Side-chain substitutions in a minibinder against a bacterial RiboL-PSP-HEPN domain-containing protein

The site poses a problem of mixed chemistry. Greasy methionine, leucine and tryptophan side chains lie among charged groups and backbone atoms on the target's helices and loops, so a binder has to cover the nonpolar surface without stranding its polar neighbors. Every structure and outcome here is a computed prediction, and none comes from an assay.

Target sequence: MREFRDYLRYARKYLSSAEDKIQKQEDAEWLLIPAIILAWSAMESFVNNRCNDLSSLPSDMFEMHEKAFLQEKRLRFEDSGANIGKFVLEGNEYQALENKIFFLLSKMGSHDATNLKGGALWQRFKSFKDVRDSLAHPRRDTEIVLTIQVVNDFIETAQELIQVISERIWKMRLDF

Starting 69-residue minibinder: DLFQEILHYLYRKIKKKNIPVNKKILRGMFKAAPKFVESGKPVNVEIEYEKDGETKTLKFTIESEEDVR

Folding the sequences together gives this model.
Amino acid sequence: MREFRDYLRYARKYLSSAEDKIQKQEDAEWLLIPAIILAWSAMESFVNNRCNDLSSLPSDMFEMHEKAFLQEKRLRFEDSGANIGKFVLEGNEYQALENKIFFLLSKMGSHDATNLKGGALWQRFKSFKDVRDSLAHPRRDTEIVLTIQVVNDFIETAQELIQVISERIWKMRLDF
Amino acid sequence: DLFQEILHYLYRKIKKKNIPVNKKILRGMFKAAPKFVESGKPVNVEIEYEKDGETKTLKFTIESEEDVR
């Protein structure tokens, strides 16, 4: 339960250092990029740990396709060998962060993801994801302008999203 | 991971009492576990469930990490 807080704390430290560099009229992009990545990692850490919590529970609580989703495994039908005619979990099938959020809210939350997906917070999350994806997979025709304000907005988006998920699945407001 | 240890402890208590495992119980387990993890202090656990058409409550206390091992 501590790891996502550490990622947010580190992201804020990078942002603060970037503010100092900008005040000295120095290049700060090398500090803003890590802040974005760490803020994204906070969301992934929180959500992935919740998926792991669910997948650690005995097998009678979930359908096999749900276990495959939670474990990020492929569900395969065996046409040969000792498991002929059976479904098995084999190989990797990674899931997007937003799909894991939808699963958690649907399975564990008091409300499904419909009103979240249509709301302003989700719009900010999608903008955050687009920037993070562009930084991880640079394209020649993509221009990304990073500012203190943009990066601060992303850090706040990460914190707010974690809080919404916590309130929906636990009815608990987290301290950050 | 203490959170997962608490979830497994809660699951064992539920199974020992022959309480049906369903979405309501799973959500109750998820609500109870973070209270102890976040506070580190003794937590009274109350999980509602349905049995024989009645709403009942499983009540107990987690005093320390040793209780969940």
């Amino acid at each position: 339960m501590r790891e996502f807080r550490d990622y947010l704390r580190y992201a804020r430290k990078y942002l603060s250092s970037a503010e100092d560099k900008i005040q000295k009229q120095e290049d700060a992009e090398w500090l803003l990029i890590p802040a974005i990545i760490l803020a994204w990692s906070a969301m992934e850490s929180f959500v992935n740990n919740r998926c792991n919590d669910l997948s650690s529970l005995p097998s009678d609580m979930f359908e096999m396709h749900e276990k495959a989703f939670l474990q990020e495994k492929r569900l395969r039908f065996e046409d040969s060998g000792a498991n002929i005619g059976k479904f098995v979990l084999e190989g990797n099938e990674y899931q997007a962060l937003e799909n894991k959020i939808f699963f958690l809210l649907s399975k564990m939350g008091s409300h499904d993801a419909t009103n979240l997906k249509g709301g302003a917070l989700w719009q900010r999350f999608k903008s955050f994801k687009d920037v993070r994806d562009s930084l991880a997979h640079p394209r020649r025709d993509t221009e990304i302008v990073l500012t203190i304000q943009v990066v601060n907005d992303f850090i706040e988006t990460a914190q707010e999203l974690i809080q919404v998920i916590s309130e929906r699945i636990w009815k608990m407001r987290l301290d950050f | 991971d203490l959170f997962q240890e608490i979830l497994h402890y809660l699951y064992r208590k539920i199974k020992k009492k022959n309480i049906p495992v369903n979405k309501k119980i799973l959500r109750g387990m998820f609500k109870a576990a973070p209270k102890f993890v976040e506070s580190g202090k003794p937590v009274n656990v109350e999980i509602e469930y349905e049995k024989d058409g009645e709403t009942k409550t499983l009540k107990f206390t987690i005093e320390s990490e040793e209780d969940v091992r």

The binder meets the target mainly through its first and second helices. Each mutant is built on the baseline, the best design so far, and compared with it. Substitutions always refer to the binder.

Mutant 1. Versus the baseline, R27V with E38F is predicted to bind worse. Both sit in the second helix, where R27 lies against target M108 and hydrogen bonds to its backbone, while E38 touches target M1 and M172 and forms a salt bridge with R5. Neither replacement can keep those polar bonds. The mutant has no reliable pose, so its own contacts are unknown.

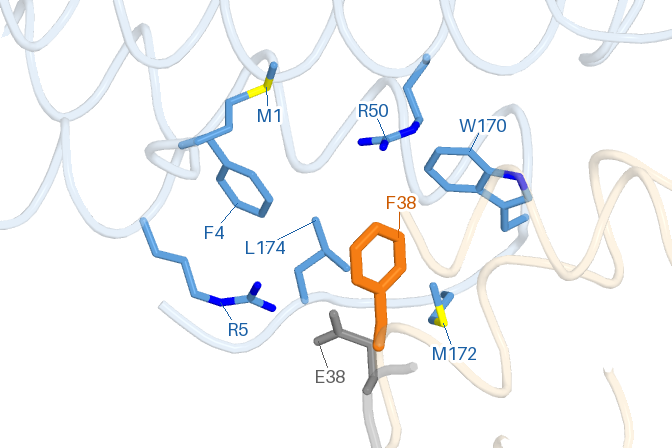
E38F near target M1, R5 and M172, with the old side chain gray, the new one orange and target residues blue. Each close-up shows one of several predicted models, with close polar atoms joined by dashes; a bond that most other predictions lack is treated as absent in the text.

Mutant 2. Introduced into the binder, L7A and L26F give a lower predicted affinity. L7, in the first helix, rests on target D53, and L26, in the second, nestles among target M61, F62 and M108. Alanine may cover too little, or phenylalanine may crowd the patch, but the model settles on no clear arrangement.

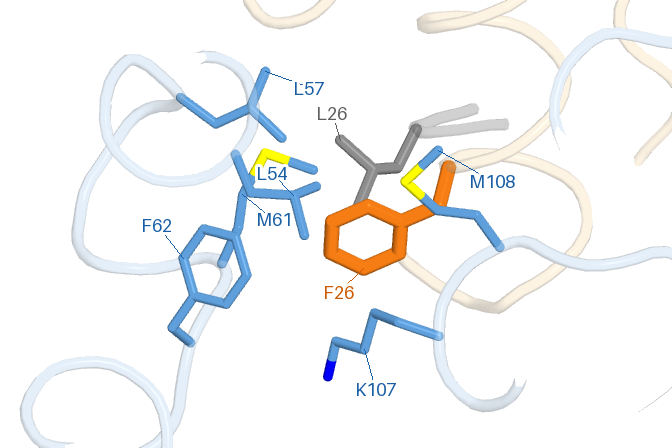
L26F beside target M61, F62 and M108.

Mutant 3. According to the structural model, Q4Y with Y11E decreases binding. In the first helix, Q4 touches target D53, while Y11 covers target P58 and M61 and hydrogen bonds to D60. Glutamate would remove the ring and bring negative charge near that aspartate, a plausible cost, though the docking is too uncertain to show it.

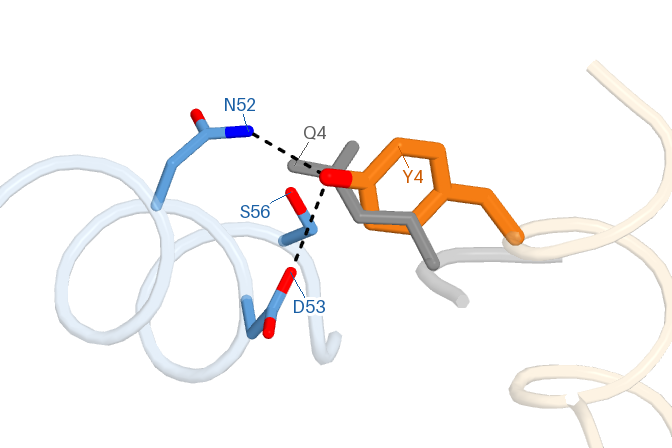
Q4Y beside target N52, D53 and S56.

Mutant 4. My expectation from the model is that R27L, K31R and V37L together weaken binding. Leucine at 27 cannot make arginine's hydrogen bond to target M108. The other changes are conservative: K31 lies along target W170 and K171, and V37 touches target M1. No dependable complex emerges, and the baseline contacts do not single out a cause.

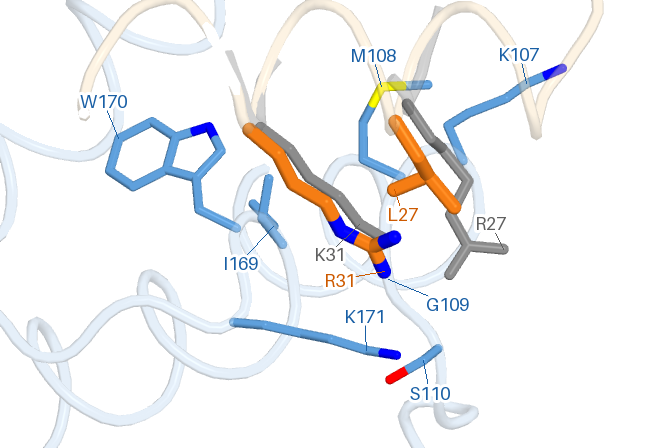
R27L and K31R near target M108, W170 and K171.

Mutant 5. Against the baseline, L7R with K15Y is predicted to bind less well. Arginine at 7 could in principle pair with target D53, but tyrosine at 15, also in the first helix, gives up the salt bridge to target D60. The model cannot place this mutant with confidence, so there is no evidence that the new pair forms.

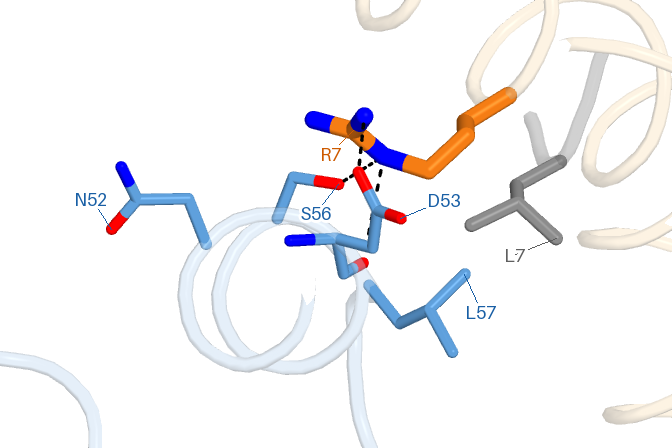
L7R beside target D53, S56 and L57.

Mutant 6. With Q4Y and R27H in the binder, computed affinity is compromised. Tyrosine puts a bulky ring where Q4 meets target D53, and histidine may be too short to reach the target M108 backbone as R27 does. The pose is again uncertain. Q4Y has now appeared in two losing mutants, though never alone.

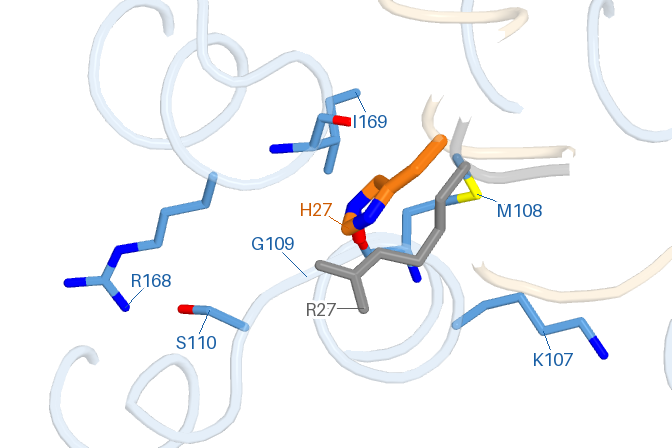
R27H near target K107, M108 and G109.

Mutant 7. In the structural model, L7I, F30E and V37I reduce binding. The isoleucines are modest changes next to target D53 and M1. F30, midway along the second helix, lies against target D53, L54, M108 and W170, so glutamate would place a charge beside an aspartate and nonpolar groups. I suspect that substitution most, but have no trustworthy pose to check.

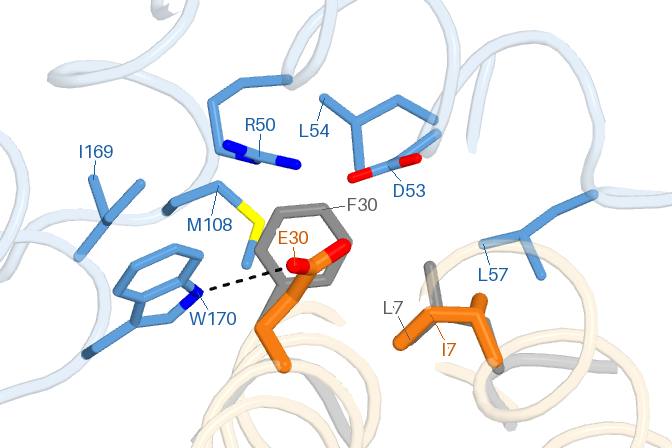
F30E and L7I near target D53, L54, M108 and W170.

Mutant 8. I expect from the calculation that Q4L, Y11L and F30L weaken binding. Leucine at 11 cannot hydrogen bond to target D60, and at 30 it offers target W170 less surface than phenylalanine does. At 4 it sets a nonpolar group by target D53. The placement is unresolved, and the starting design remains the baseline.

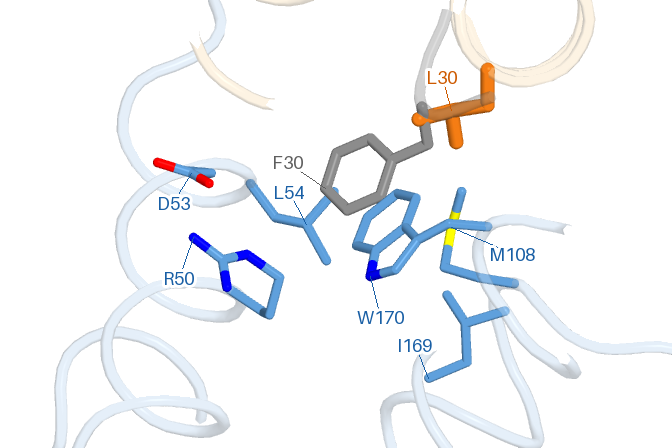
F30L among target D53, L54, M108 and W170.

Mutant 9. Versus the baseline, K23R, R27V and K31R together are predicted to bind better. At the start of the second helix, K23 hydrogen bonds to the target S106 backbone, whereas R23 bonds to the K107 backbone and to H111. V27 keeps only nonpolar contact with target M108. R31 stays along target W170 and K171, still near the latter's like charge, and adds a hydrogen bond to the I169 backbone. Binder F30 also reaches target R50.

Arginine's branched donor group plausibly suits these backbone oxygens. However, R27V and K31R each appeared in a losing mutant, so the credit belongs to the combination. All three substitutions enter the baseline.

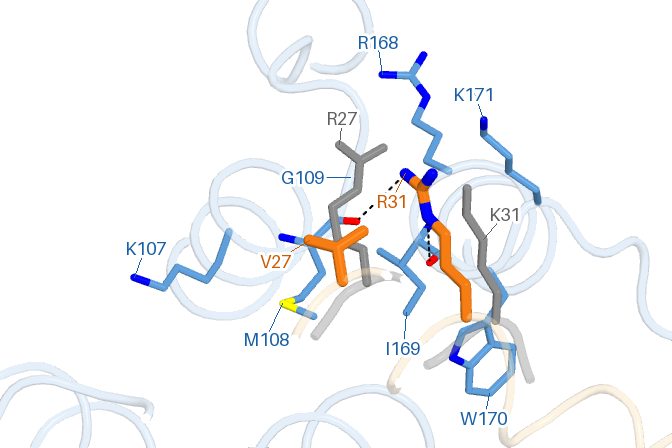
K31R and R27V near target M108, I169, W170 and K171.

Mutant 10. Introduced together, R23Q and R31M give a much lower predicted affinity. Glutamine is shorter and uncharged where R23 reaches target K107 and H111, and methionine cannot donate R31's hydrogen bond to target I169. No convincing pose survives. This suggests that at least one arginine matters, and that removing the like charge near target K171 is not enough to compensate.

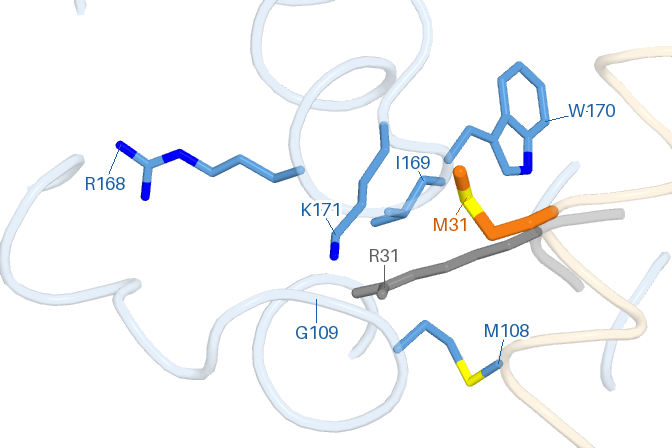
R31M, with the mutant laid onto the earlier design's pose, near target I169, W170 and K171.

Mutant 11. According to the model, V27I with P34Y increases binding. V27 touches target M108, while the longer I27 meets W170. P34, in the second helix, rests on target W170 and M172; Y34 spreads across M1, M172 and L174 and hydrogen bonds to the D175 backbone. Tyrosine probably helps by its reach, and replacing proline may also steady the helix.

The interface shifts elsewhere too: binder Y11 trades target M61 for L57, and binder F3 and L26 lose target W170 and F62, respectively. Both substitutions are carried forward, their shares unresolved.

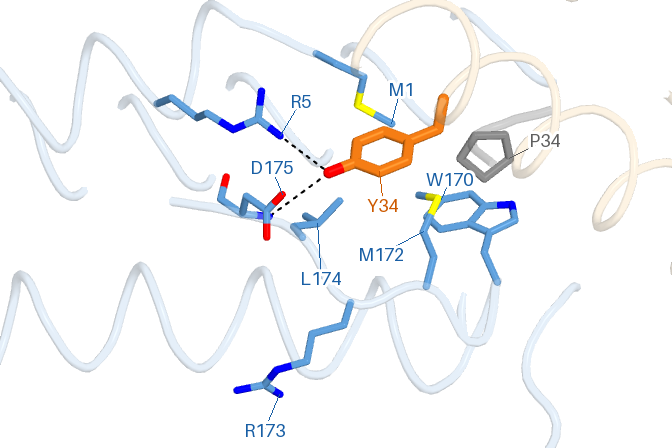
P34Y beside target M1, M172, L174 and D175.

Mutant 12. My reading of the prediction is that F3Y with F30K greatly weakens binding. F3, early in the first helix, touches target M1 and D53, and F30 now lies against target D53, L54 and W170. Lysine could pair with the aspartate, but may pay heavily for burying its charge by the leucine and tryptophan. Without a credible pose, the added hydroxyl at 3 cannot be cleared either.

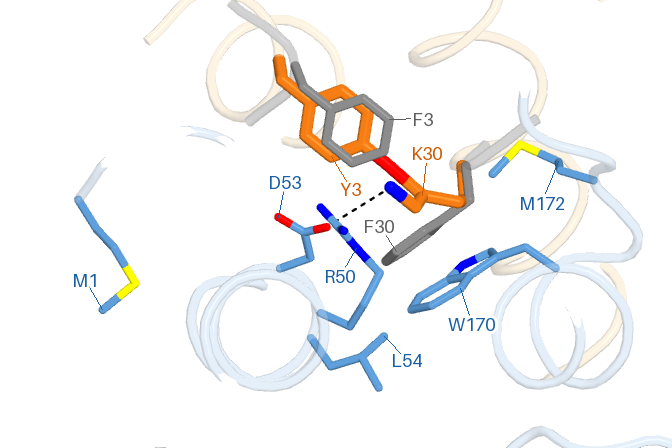
F30K and F3Y near target M1, D53, L54 and W170.

Mutant 13. Compared with the baseline, Y11I with I27F is predicted to bind far worse. Y11 runs along target L57, P58 and S59 and hydrogen bonds to the P58 backbone; I11 touches P58 and M61 without that bond. F27 extends beyond target W170 to I169 and K171, yet binder L26 loses target M108. The larger ring may displace the helix, and the lost tyrosine may cost as well.

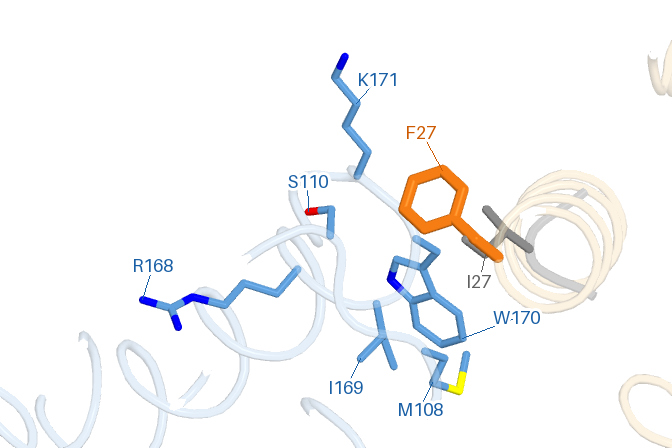
I27F beside target I169, W170 and K171.

Mutant 14. Placed in the binder, L26A and R31K give a sharply reduced computed affinity. L26 spans target M61 and M108, but A26 reaches only M61. R31, which in this baseline hydrogen bonds to the backbone of target W170 and K171, becomes a lysine that merely keeps the M172 contact. Binder H8 also loses its hold on the target S56 side chain. Lost nonpolar cover and lost hydrogen bonds could both contribute.

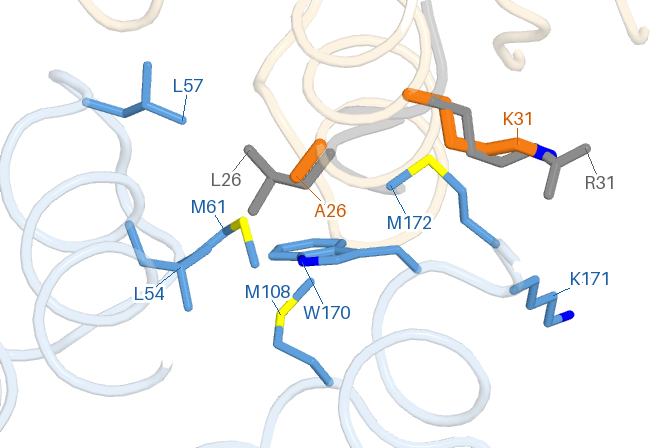
L26A and R31K near target M61, M108, W170 and K171.

Mutant 15. In the structural model, F3T with F30Q increases binding. T3 gives up target M1 and only grazes D53. Q30 leaves target D53 but keeps phenylalanine's contacts with L54 and W170, adding a hydrogen bond to the tryptophan. Binder L26 regains target F62, R31 settles against W170, and Y34 moves from M1 to R50.

A neutral amide may suit this partly polar spot better than the charged residues or the leucine tried earlier, although every change at 30 came with others. Both substitutions are kept.

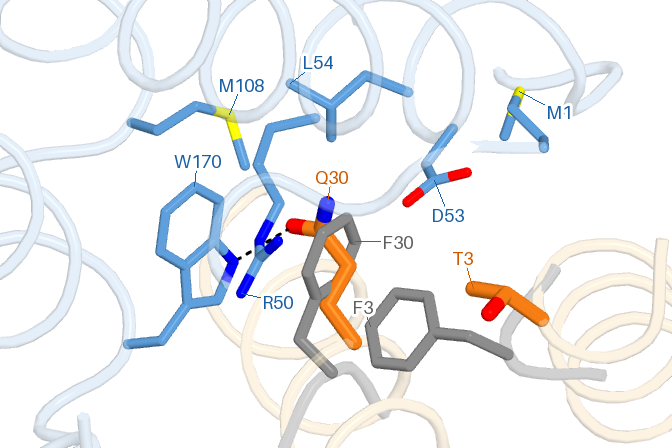
F30Q and F3T near target M1, D53, L54 and W170.

The best design overall is mutant 15, which differs from the start by F3T, K23R, R27I, F30Q, K31R and P34Y. It is predicted to bind far better than the starting design, with a confidently modelled interface.

Final sequence: DLTQEILHYLYRKIKKKNIPVNRKILIGMQRAAYKFVESGKPVNVEIEYEKDGETKTLKFTIESEEDVR

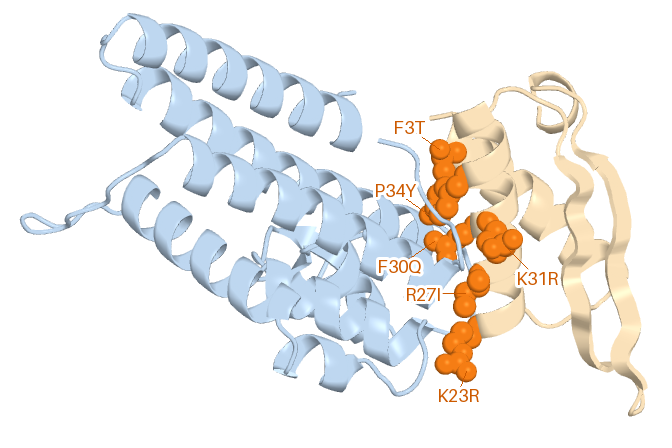
The final complex, with the target pale blue, the binder pale orange and side chains that differ from the start as orange spheres.

The predictions favor a second helix that covers the target's nonpolar patch and hydrogen bonds around its rim. They favor medium aliphatic side chains in the middle: L26 against target L54, M61, F62 and M108, and I27 against M108, I169 and W170. Neutral Q30 both touches and hydrogen bonds to target W170. Arginines at 23 and 31 reach the target backbone, finally at G109 and at W170 and K171. Y34 covers target W170 and M172 while bonding to D53, and E38 pairs with target R5. In the first helix, L7 rests on target D53, while H8 and Y11 bond to the backbone of target S56 and P58. Position 3 needs no ring in the final setting.

The predictions disfavor mutants that put a charge at 30, a phenylalanine at 26 or 27, or an alanine at 26, and those that remove Y11, the arginines at 23 and 31, or the salt bridges of K15 and E38. No substitution was tested alone, so each of these preferences is an inference from combinations.